The starting design was a 63-residue minibinder with two helices and a closing loop, set against a pyridoxamine 5'-phosphate oxidase N-terminal domain-containing protein from Nitrososphaerota.

Target sequence: MSAGSTNLSEEELHHLFQFRNLVFLATLSKNGSPHVTPVWAEMVDDLILINTFESSAKNKHIINDKRIALSVVEQNNPYNMVSIKGRVIEQTTEGADEHLKRLAKRYLGLGKYYYRKPDHKRIILKIKPEKIMGLSIHPAFYFLAYSPWNK

Starting design: MSIFEKLEKFFRIYFTAIRAVKELKEFAGDPKPTLSPEEERDIFKAAYKFFLADFRGDFGDFI

Predicted complex (target, then binder):
């Protein structure tokens, strides 16, 4: 059943984004339908930074509707999940290649670099969180199908 | 990786994606969001694509 909802401290929120945790970003299409994709994310100061293609559906959706949601699961505590509602306050190509390289290093490791497609331009989405809710998910949701989370 | 570990990882990815969609529907004004069959299929596809990309270590067109 339900876990307690809690507000996260600034330190807890930064901790969440310092690791290569699984993150999904949901955006609203023009007709109001949600679209969801996995993303790499980091937190810089009070903003969550995500990298995507300028031509991506998620970026095009955000041009029309700035509202987003994120969900994040801690790899080392798989029964804790954080959801975040917020708005994109800035979209910029400035520094986007370096940003992608930084994310790739964190998620893939030191010896790997992400090779971007030459014809595709990268863009940073800067997200201001508005509501952050921590949720402990009871293992019973997973019981039918599996054993505990394993990397 | 055993088949059970793969299934656990996949369903964790899937439920994380479901959560993002439901949170956004709430933000957009639906206080008790439900998922249509089309939305469930889209979420399943996103989760599956990420699971494969993570397994292969190849996030090329995906991230």
């Amino acid at each position: 059943m339900s876990a307690g909802s809690t507000n996260l401290s600034e330190e807890e929120l930064h901790h969440l984004f310092q690791f290569r945790n699984l993150v999904f970003l949901a955006t609203l299409s023009k007709n109001g339908s949600p679209h969801v994709t996995p993303v790499w994310a980091e937190m810089v100061d009070d903003l969550i930074l995500i990298n995507t293609f300028e031509s991506s559906a998620k970026n095009k959706h955000i041009i029309n509707d700035k509202r987003i949601a994120l969900s994040v699961v801690e790899q080392n505590n798989p029964y804790n999940m954080v959801s975040i509602k917020g708005r994109v306050i800035e979209q910029t190509t400035e520094g986007a290649d370096e940003h992608l390289k930084r994310l790739a290093k964190r998620y893939l490791g030191l010896g790997k670099y992400y090779y971007r497609k030459p014809d595709h331009k990268r863009i940073i989405l800067k997200i201001k969180p508005e509501k952050i809710m921590g949720l402990s998910i009871h293992p019973a949701f997973y019981f039918l199908a599996y054993s505990p989370w394993n990397k | 990786m055993s088949i059970f570990e793969k299934l656990e990882k996949f369903f964790r990815i899937y439920f994380t994606a479901i959560r993002a969609v439901k949170e956004l529907k709430e933000f957009a004004g639906d206080p008790k969001p439900t998922l249509s069959p089309e939305e469930e299929r889209d979420i399943f596809k996103a989760a599956y694509k990420f699971f494969l990309a993570d397994f292969r270590g190849d996030f090329g067109d995906f991230i």

The binder's first helix lay across the target's strands, covering Phe24, Ser71 and Val73 and forming salt bridges with Lys85. Its second helix met the target's Leu22, Pro34 and Pro38, and its loop reached Trp40, Lys117 and Arg122. All structures and changes in binding described here were computed, not measured. Each design was made from the best so far, the incumbent, and compared with it.

## Design 1: position 19

Replacing Arg19 with Asn left computed binding about the same. In the first helix, Arg had rested against the target's Ser71, Met81 and Ser83. Asn kept Met81 and hydrogen-bonded to both serines, apparently an even trade. Arg19 stayed.

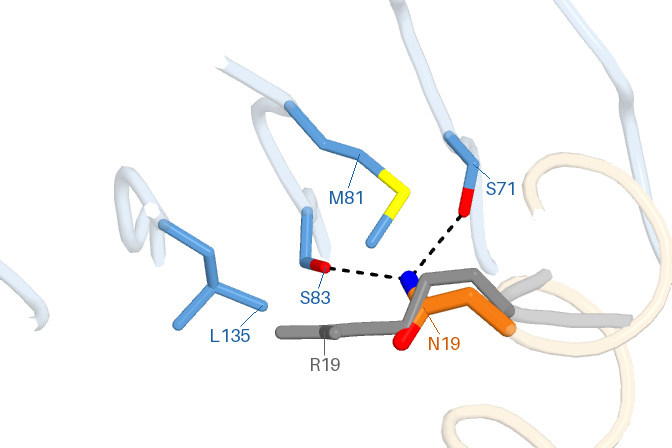
Arg19 to Asn near target Ser71, Met81 and Ser83, with the old side chain gray, the new one orange and target residues blue. Each close-up shows one of several predicted models, with close polar atoms joined by dashes; the description keeps to bonds found in a majority of the models.

## Design 2: position 24

With Leu24 changed to Asp, the design scored far below the incumbent. The first-helix Leu had nestled among the target's Ala26, Thr27, Leu28, Arg67, Ile68 and Ala69. The variant could not be placed reliably, probably because burying a charge in this largely nonpolar pocket is costly.

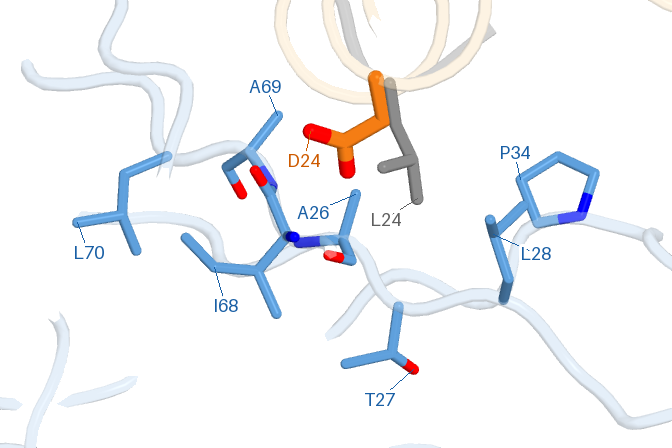
Leu24 to Asp, with the variant laid onto the earlier pose, near target Ala26, Leu28, Ile68 and Ala69.

## Design 3: positions 8 and 11

Glu8 to Asp and Phe11 to Ala together had no clear predicted effect. Neither first-helix position held a steady contact with the target before or after, which may explain the tolerance. The incumbent stood.

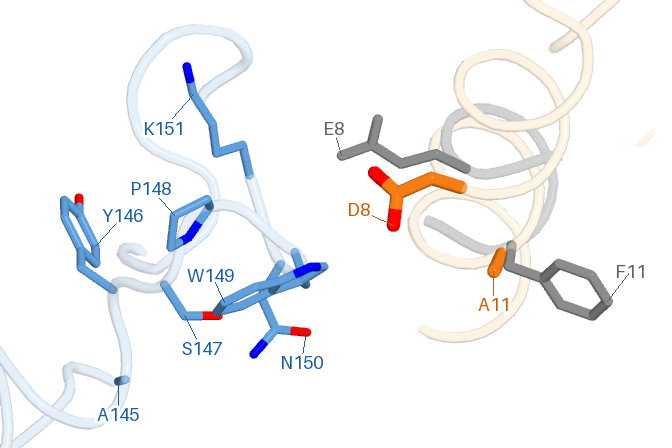
Glu8 to Asp and Phe11 to Ala, shown with the target's stretch from Ala145 to Lys151.

## Design 4: positions 4 and 59

Phe4 to Lys with Phe59 to Leu scored level with the incumbent and was not kept. Position 4 had no lasting target contact either way. In the loop, Phe59 had lain against the target's Trp40 and Leu108, whereas Leu only grazed Trp40, suggesting that this packing was dispensable.

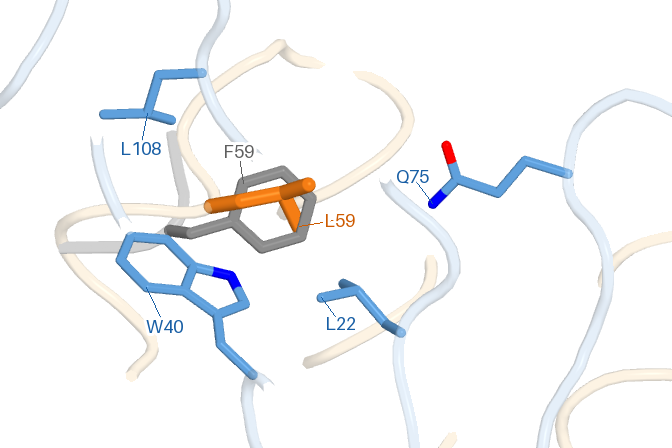
Phe59 to Leu, with the old binder laid onto the new pose, near target Trp40 and Leu108.

## Design 5: position 11

The modelled interaction was essentially unchanged by Phe11 to Gly. Phe had lacked a steady partner, and Gly just brushed the target's Tyr142 and Ala145, while binder residues 7 and 8 picked up target Phe143. A large side chain seemed unnecessary here, though Phe11 remained.

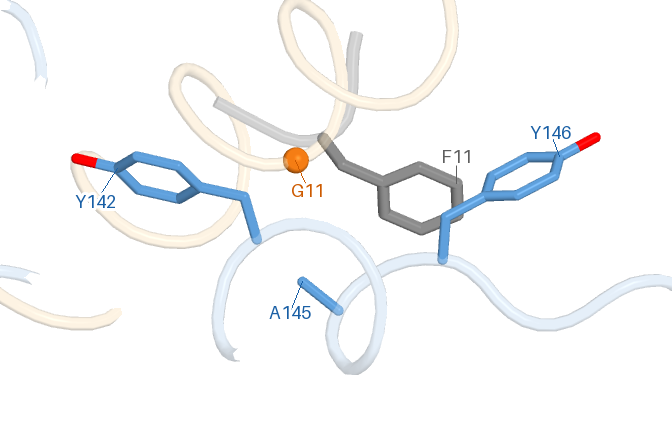
Phe11 to Gly beside target Tyr142, Ala145 and Tyr146.

## Design 6: position 20

Computed binding went down sharply when Ala20 was changed to Phe. Ala had sat directly on the target's Phe24, and the replacement yielded no dependable pose. The first helix probably lay too close to the strands to admit a ring.

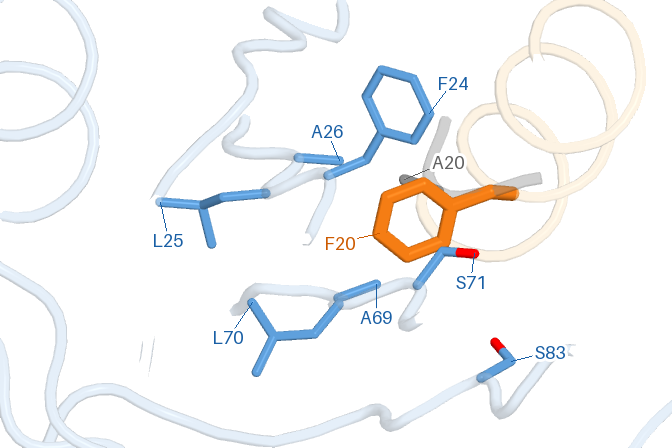
Ala20 to Phe among target Phe24, Ala26, Ala69 and Ser71.

## Design 7: positions 16 and 42

Thr16 to Val and Asp42 to Gln made the modelled interaction stronger, and this design became the incumbent. Val kept Thr's contacts with the target's Phe24, Ser71 and Val73, including the backbone hydrogen bond to Ser71, and added Leu22. Exchanging a hydroxyl for a methyl plausibly suited that hydrophobic patch.

On the second helix, Asp42 had made no steady contact, but the longer Gln reached the target's His35 and hydrogen-bonded to the backbone of Val36. Neither replacement was tested alone, so the gain belonged to the pair.

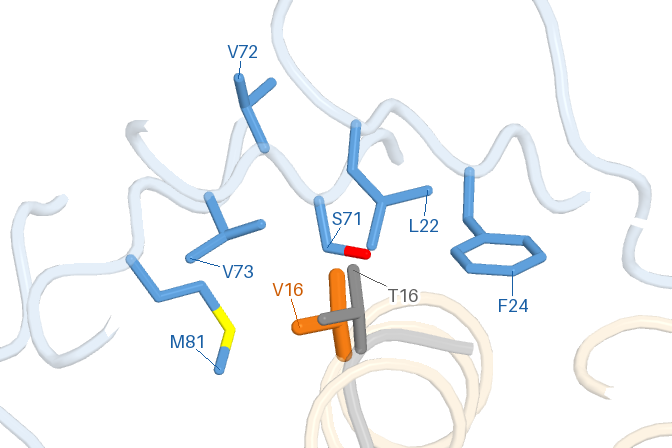
Thr16 to Val near target Leu22, Phe24, Ser71 and Val73.

## Design 8: positions 25 and 27

The combination of Lys25 to Met and Phe27 to Gln was computed to be unfavorable. Met touched the target's Pro34 as Lys had. The Phe27 ring had covered target Arg67, Lys85 and Gly86; Gln kept only Lys85 and hydrogen-bonded to the Ile68 backbone. Binder Glu23 also lost its salt bridge to Lys85. These losses may have outweighed the new bond, although neither replacement was isolated.

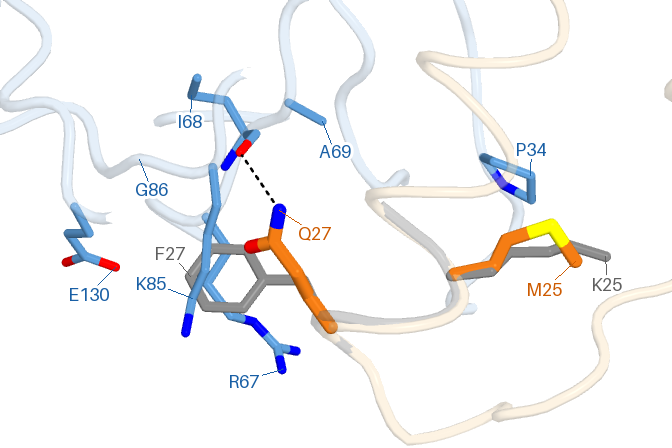
Phe27 to Gln and Lys25 to Met, with target Pro34, Arg67, Ile68 and Lys85.

## Design 9: position 24

Leu24 to Met was computed to be neutral, so Leu stayed. Met filled the same target pocket, from Ala26 and Leu28 to Ile68 and Ala69. Taken with the Asp result, this suggested a need for hydrophobic bulk with some freedom of shape.

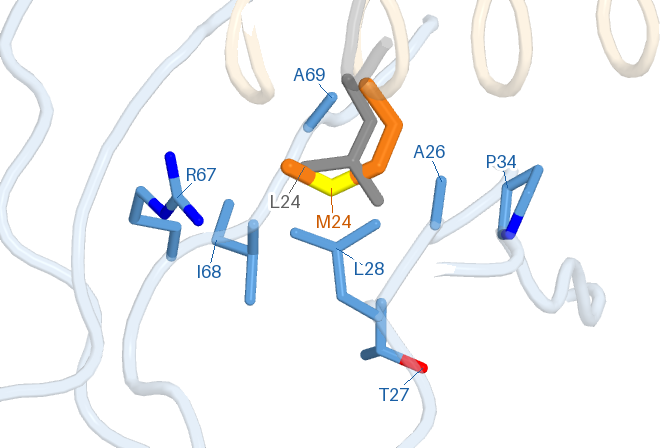
Leu24 to Met among target Ala26, Leu28, Ile68 and Ala69.

## Design 10: positions 23 and 26

For Glu23 to His with Glu26 to Phe, the predicted effect was strongly negative. Both first-helix glutamates had formed salt bridges with the target's Lys85. His hydrogen-bonded to target Ser83, while Phe found no stable partner. Leaving the lysine without either acid was a likely cause, though each replacement's share was unknown.

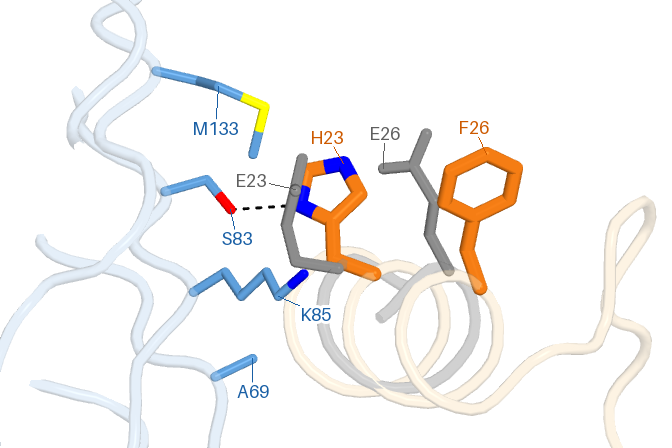
Glu23 to His and Glu26 to Phe near target Ser83 and Lys85.

## Design 11: positions 47 and 62

A design carrying Ala47 to Leu and Phe62 to Leu scored far below the incumbent. On the second helix, Ala47 had only skimmed the target's Phe24, whereas Leu pressed against it; binder Ala20 lost that same ring, and Val16 lost target Leu22. In the loop, Leu62 gave up Phe's contact with target Pro38. Crowding around Phe24 was one possible explanation.

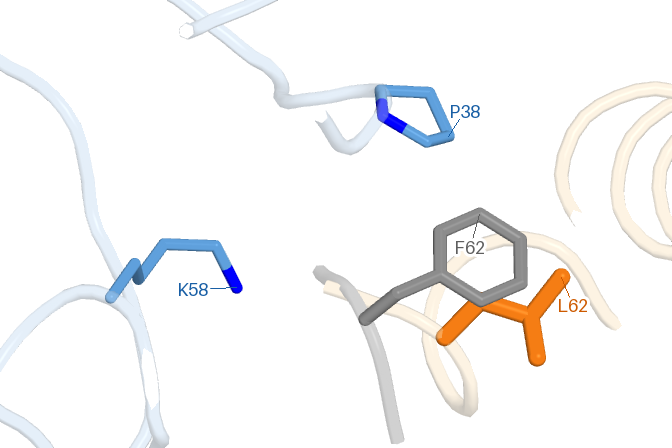
Phe62 to Leu with target Pro38 and Lys58.

## Design 12: position 62

Computed binding went up with Phe62 to Leu alone, giving a new incumbent. This time Leu rested on the target's Pro38, as Phe had. Elsewhere, binder Phe15 gained target Phe141, Glu23 hydrogen-bonded to target Ser83, and Asp61 met target Phe53. The smaller side chain may have let the binder settle better, since its own contact did not explain the gain. The result also implicated Leu47, alone or in combination, in the previous drop.

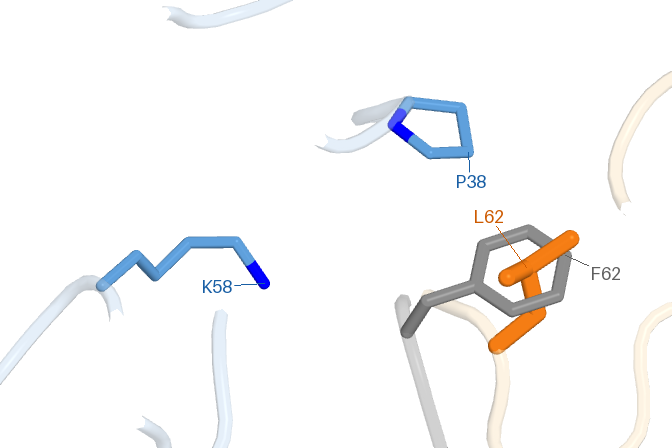
Phe62 to Leu as a single replacement, beside target Pro38 and Lys58.

## Design 13: positions 27 and 61

Phe27 to Tyr plus Asp61 to Met weakened the modelled interaction. Tyr preserved the ring's packing and added hydrogen bonds to the target's Arg87 and Glu130. In the loop, Asp61 had touched target Phe53 and formed a salt bridge with Lys117; Met did neither. The lost charge pair was the more obvious suspect.

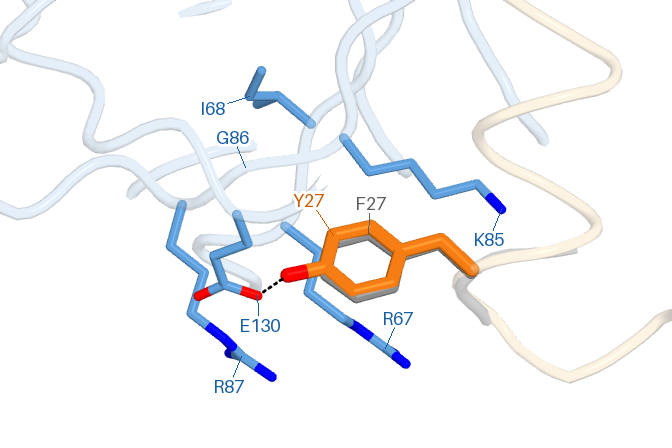
Phe27 to Tyr near target Arg67, Lys85, Arg87 and Glu130.

## Design 14: position 61

On its own, Asp61 to Met also scored below the incumbent. The contacts with target Phe53 and Lys117 vanished again, and the binder's Phe59 and Ile63 lost target Leu108 and Val39, respectively. The salt bridge probably helped hold the loop in place.

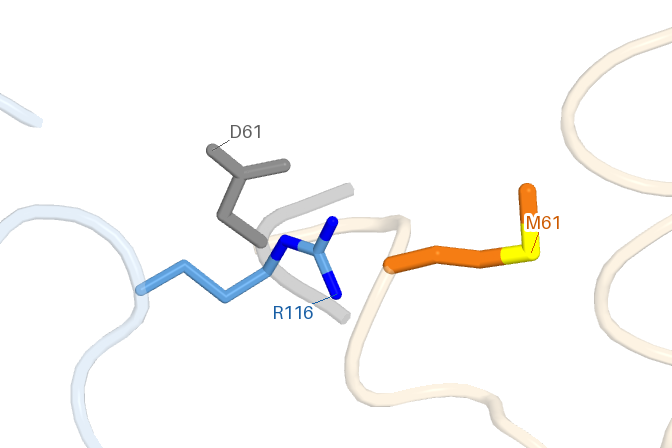
Asp61 to Met, with the old binder laid onto the new pose, beside target Arg116.

## Design 15: positions 15 and 46

Little changed in computed binding with Phe15 to Leu and Ala46 to Glu, and the incumbent stood. Position 15 moved from the target's Met81, Ile137 and Phe141 to Tyr142 and Tyr146, swapping one hydrophobic surface for another. On the second helix, Ala46 had packed against target Val36, while Glu only glanced off it and nearby residues.

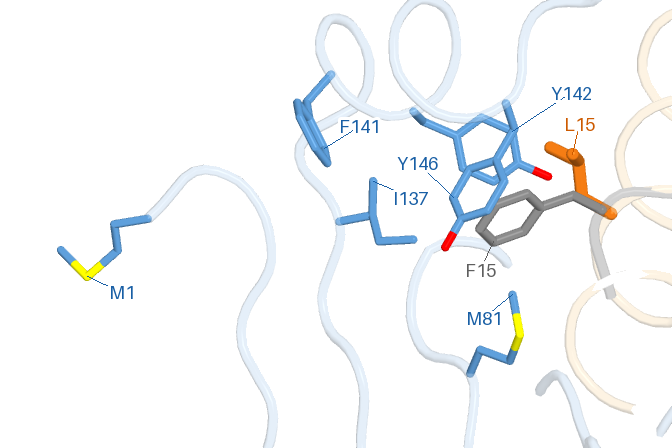
Phe15 to Leu among target Met81, Ile137, Phe141, Tyr142 and Tyr146.

## Design 16: position 27

Phe27 to Tyr alone scored on a par with the incumbent and was not adopted. The ring still covered the target's Arg67, Lys85 and Gly86, and the hydroxyl bonded to Arg87 and Glu130. Those bonds perhaps only replaced bonds to water. This supported Met61 as the cause of the decline in design 13.

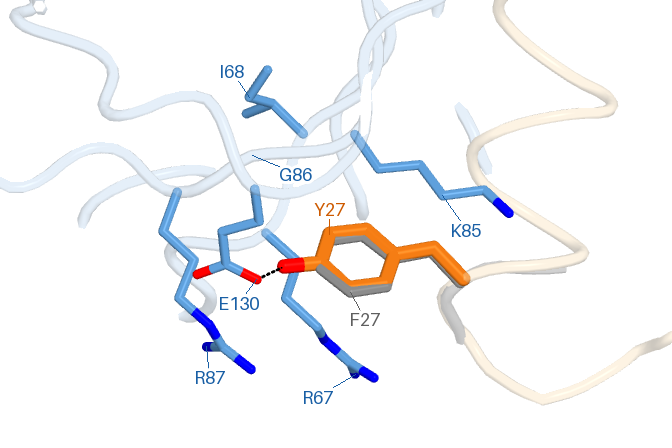
Phe27 to Tyr as a single replacement, with target Arg67, Lys85, Arg87 and Glu130.

## Design 17: positions 11 and 61

The predicted effect of Phe11 to Met with Asp61 to Leu was negative. In this incumbent Phe11 lay against the target's Tyr146, whereas Met made only marginal contact with Tyr142. Leu61, like Met61 before it, lost target Phe53 and the Lys117 salt bridge. Given the earlier tolerance at position 11, removing the acid was the likelier cause.

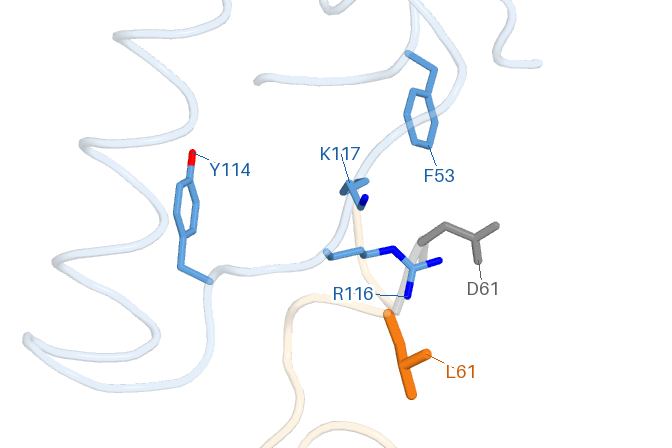
Asp61 to Leu near target Phe53, Tyr114, Arg116 and Lys117.

## The resulting binder

Design 12 was the best overall, carrying Thr16 to Val, Asp42 to Gln and Phe62 to Leu. It scored far above the starting design, and its interface was predicted with confidence.

Final design: MSIFEKLEKFFRIYFVAIRAVKELKEFAGDPKPTLSPEEERQIFKAAYKFFLADFRGDFGDLI

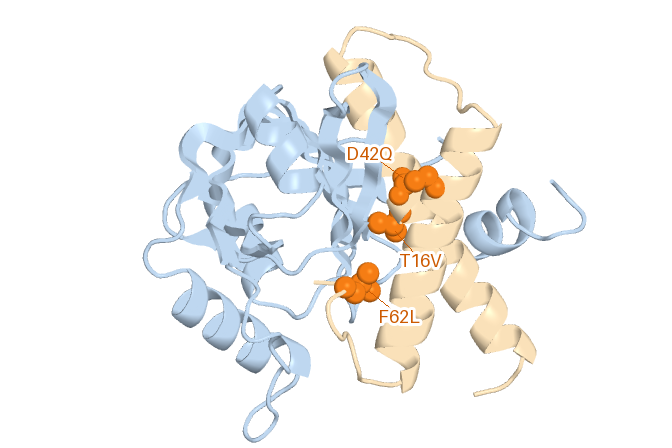
The final complex, with the target pale blue, the binder pale orange and side chains that differ from the start as orange spheres.

The predictions favored a close, hydrophobic fit of the first helix against the target's strands: a small residue at binder position 20 over target Phe24, and Leu or Met in the pocket at binder position 24. Val16 and Gln42 were favored as a pair, supplying nonpolar packing and a hydrogen bond to the target's backbone. Phe or Tyr served at binder position 27, and Leu was preferred to Phe at 62, beside target Pro38.

Around that core, the predictions favored acids facing the target's lysines, with Glu23 and Glu26, tested only together, at Lys85 and Asp61 at Lys117. Binder positions 11 and 19 tolerated the single replacements tried. The changes to avoid were a charge at position 24, added bulk at 20 and probably 47, and the loss of those salt bridges. Extra hydrogen bonds alone did not reliably raise computed binding.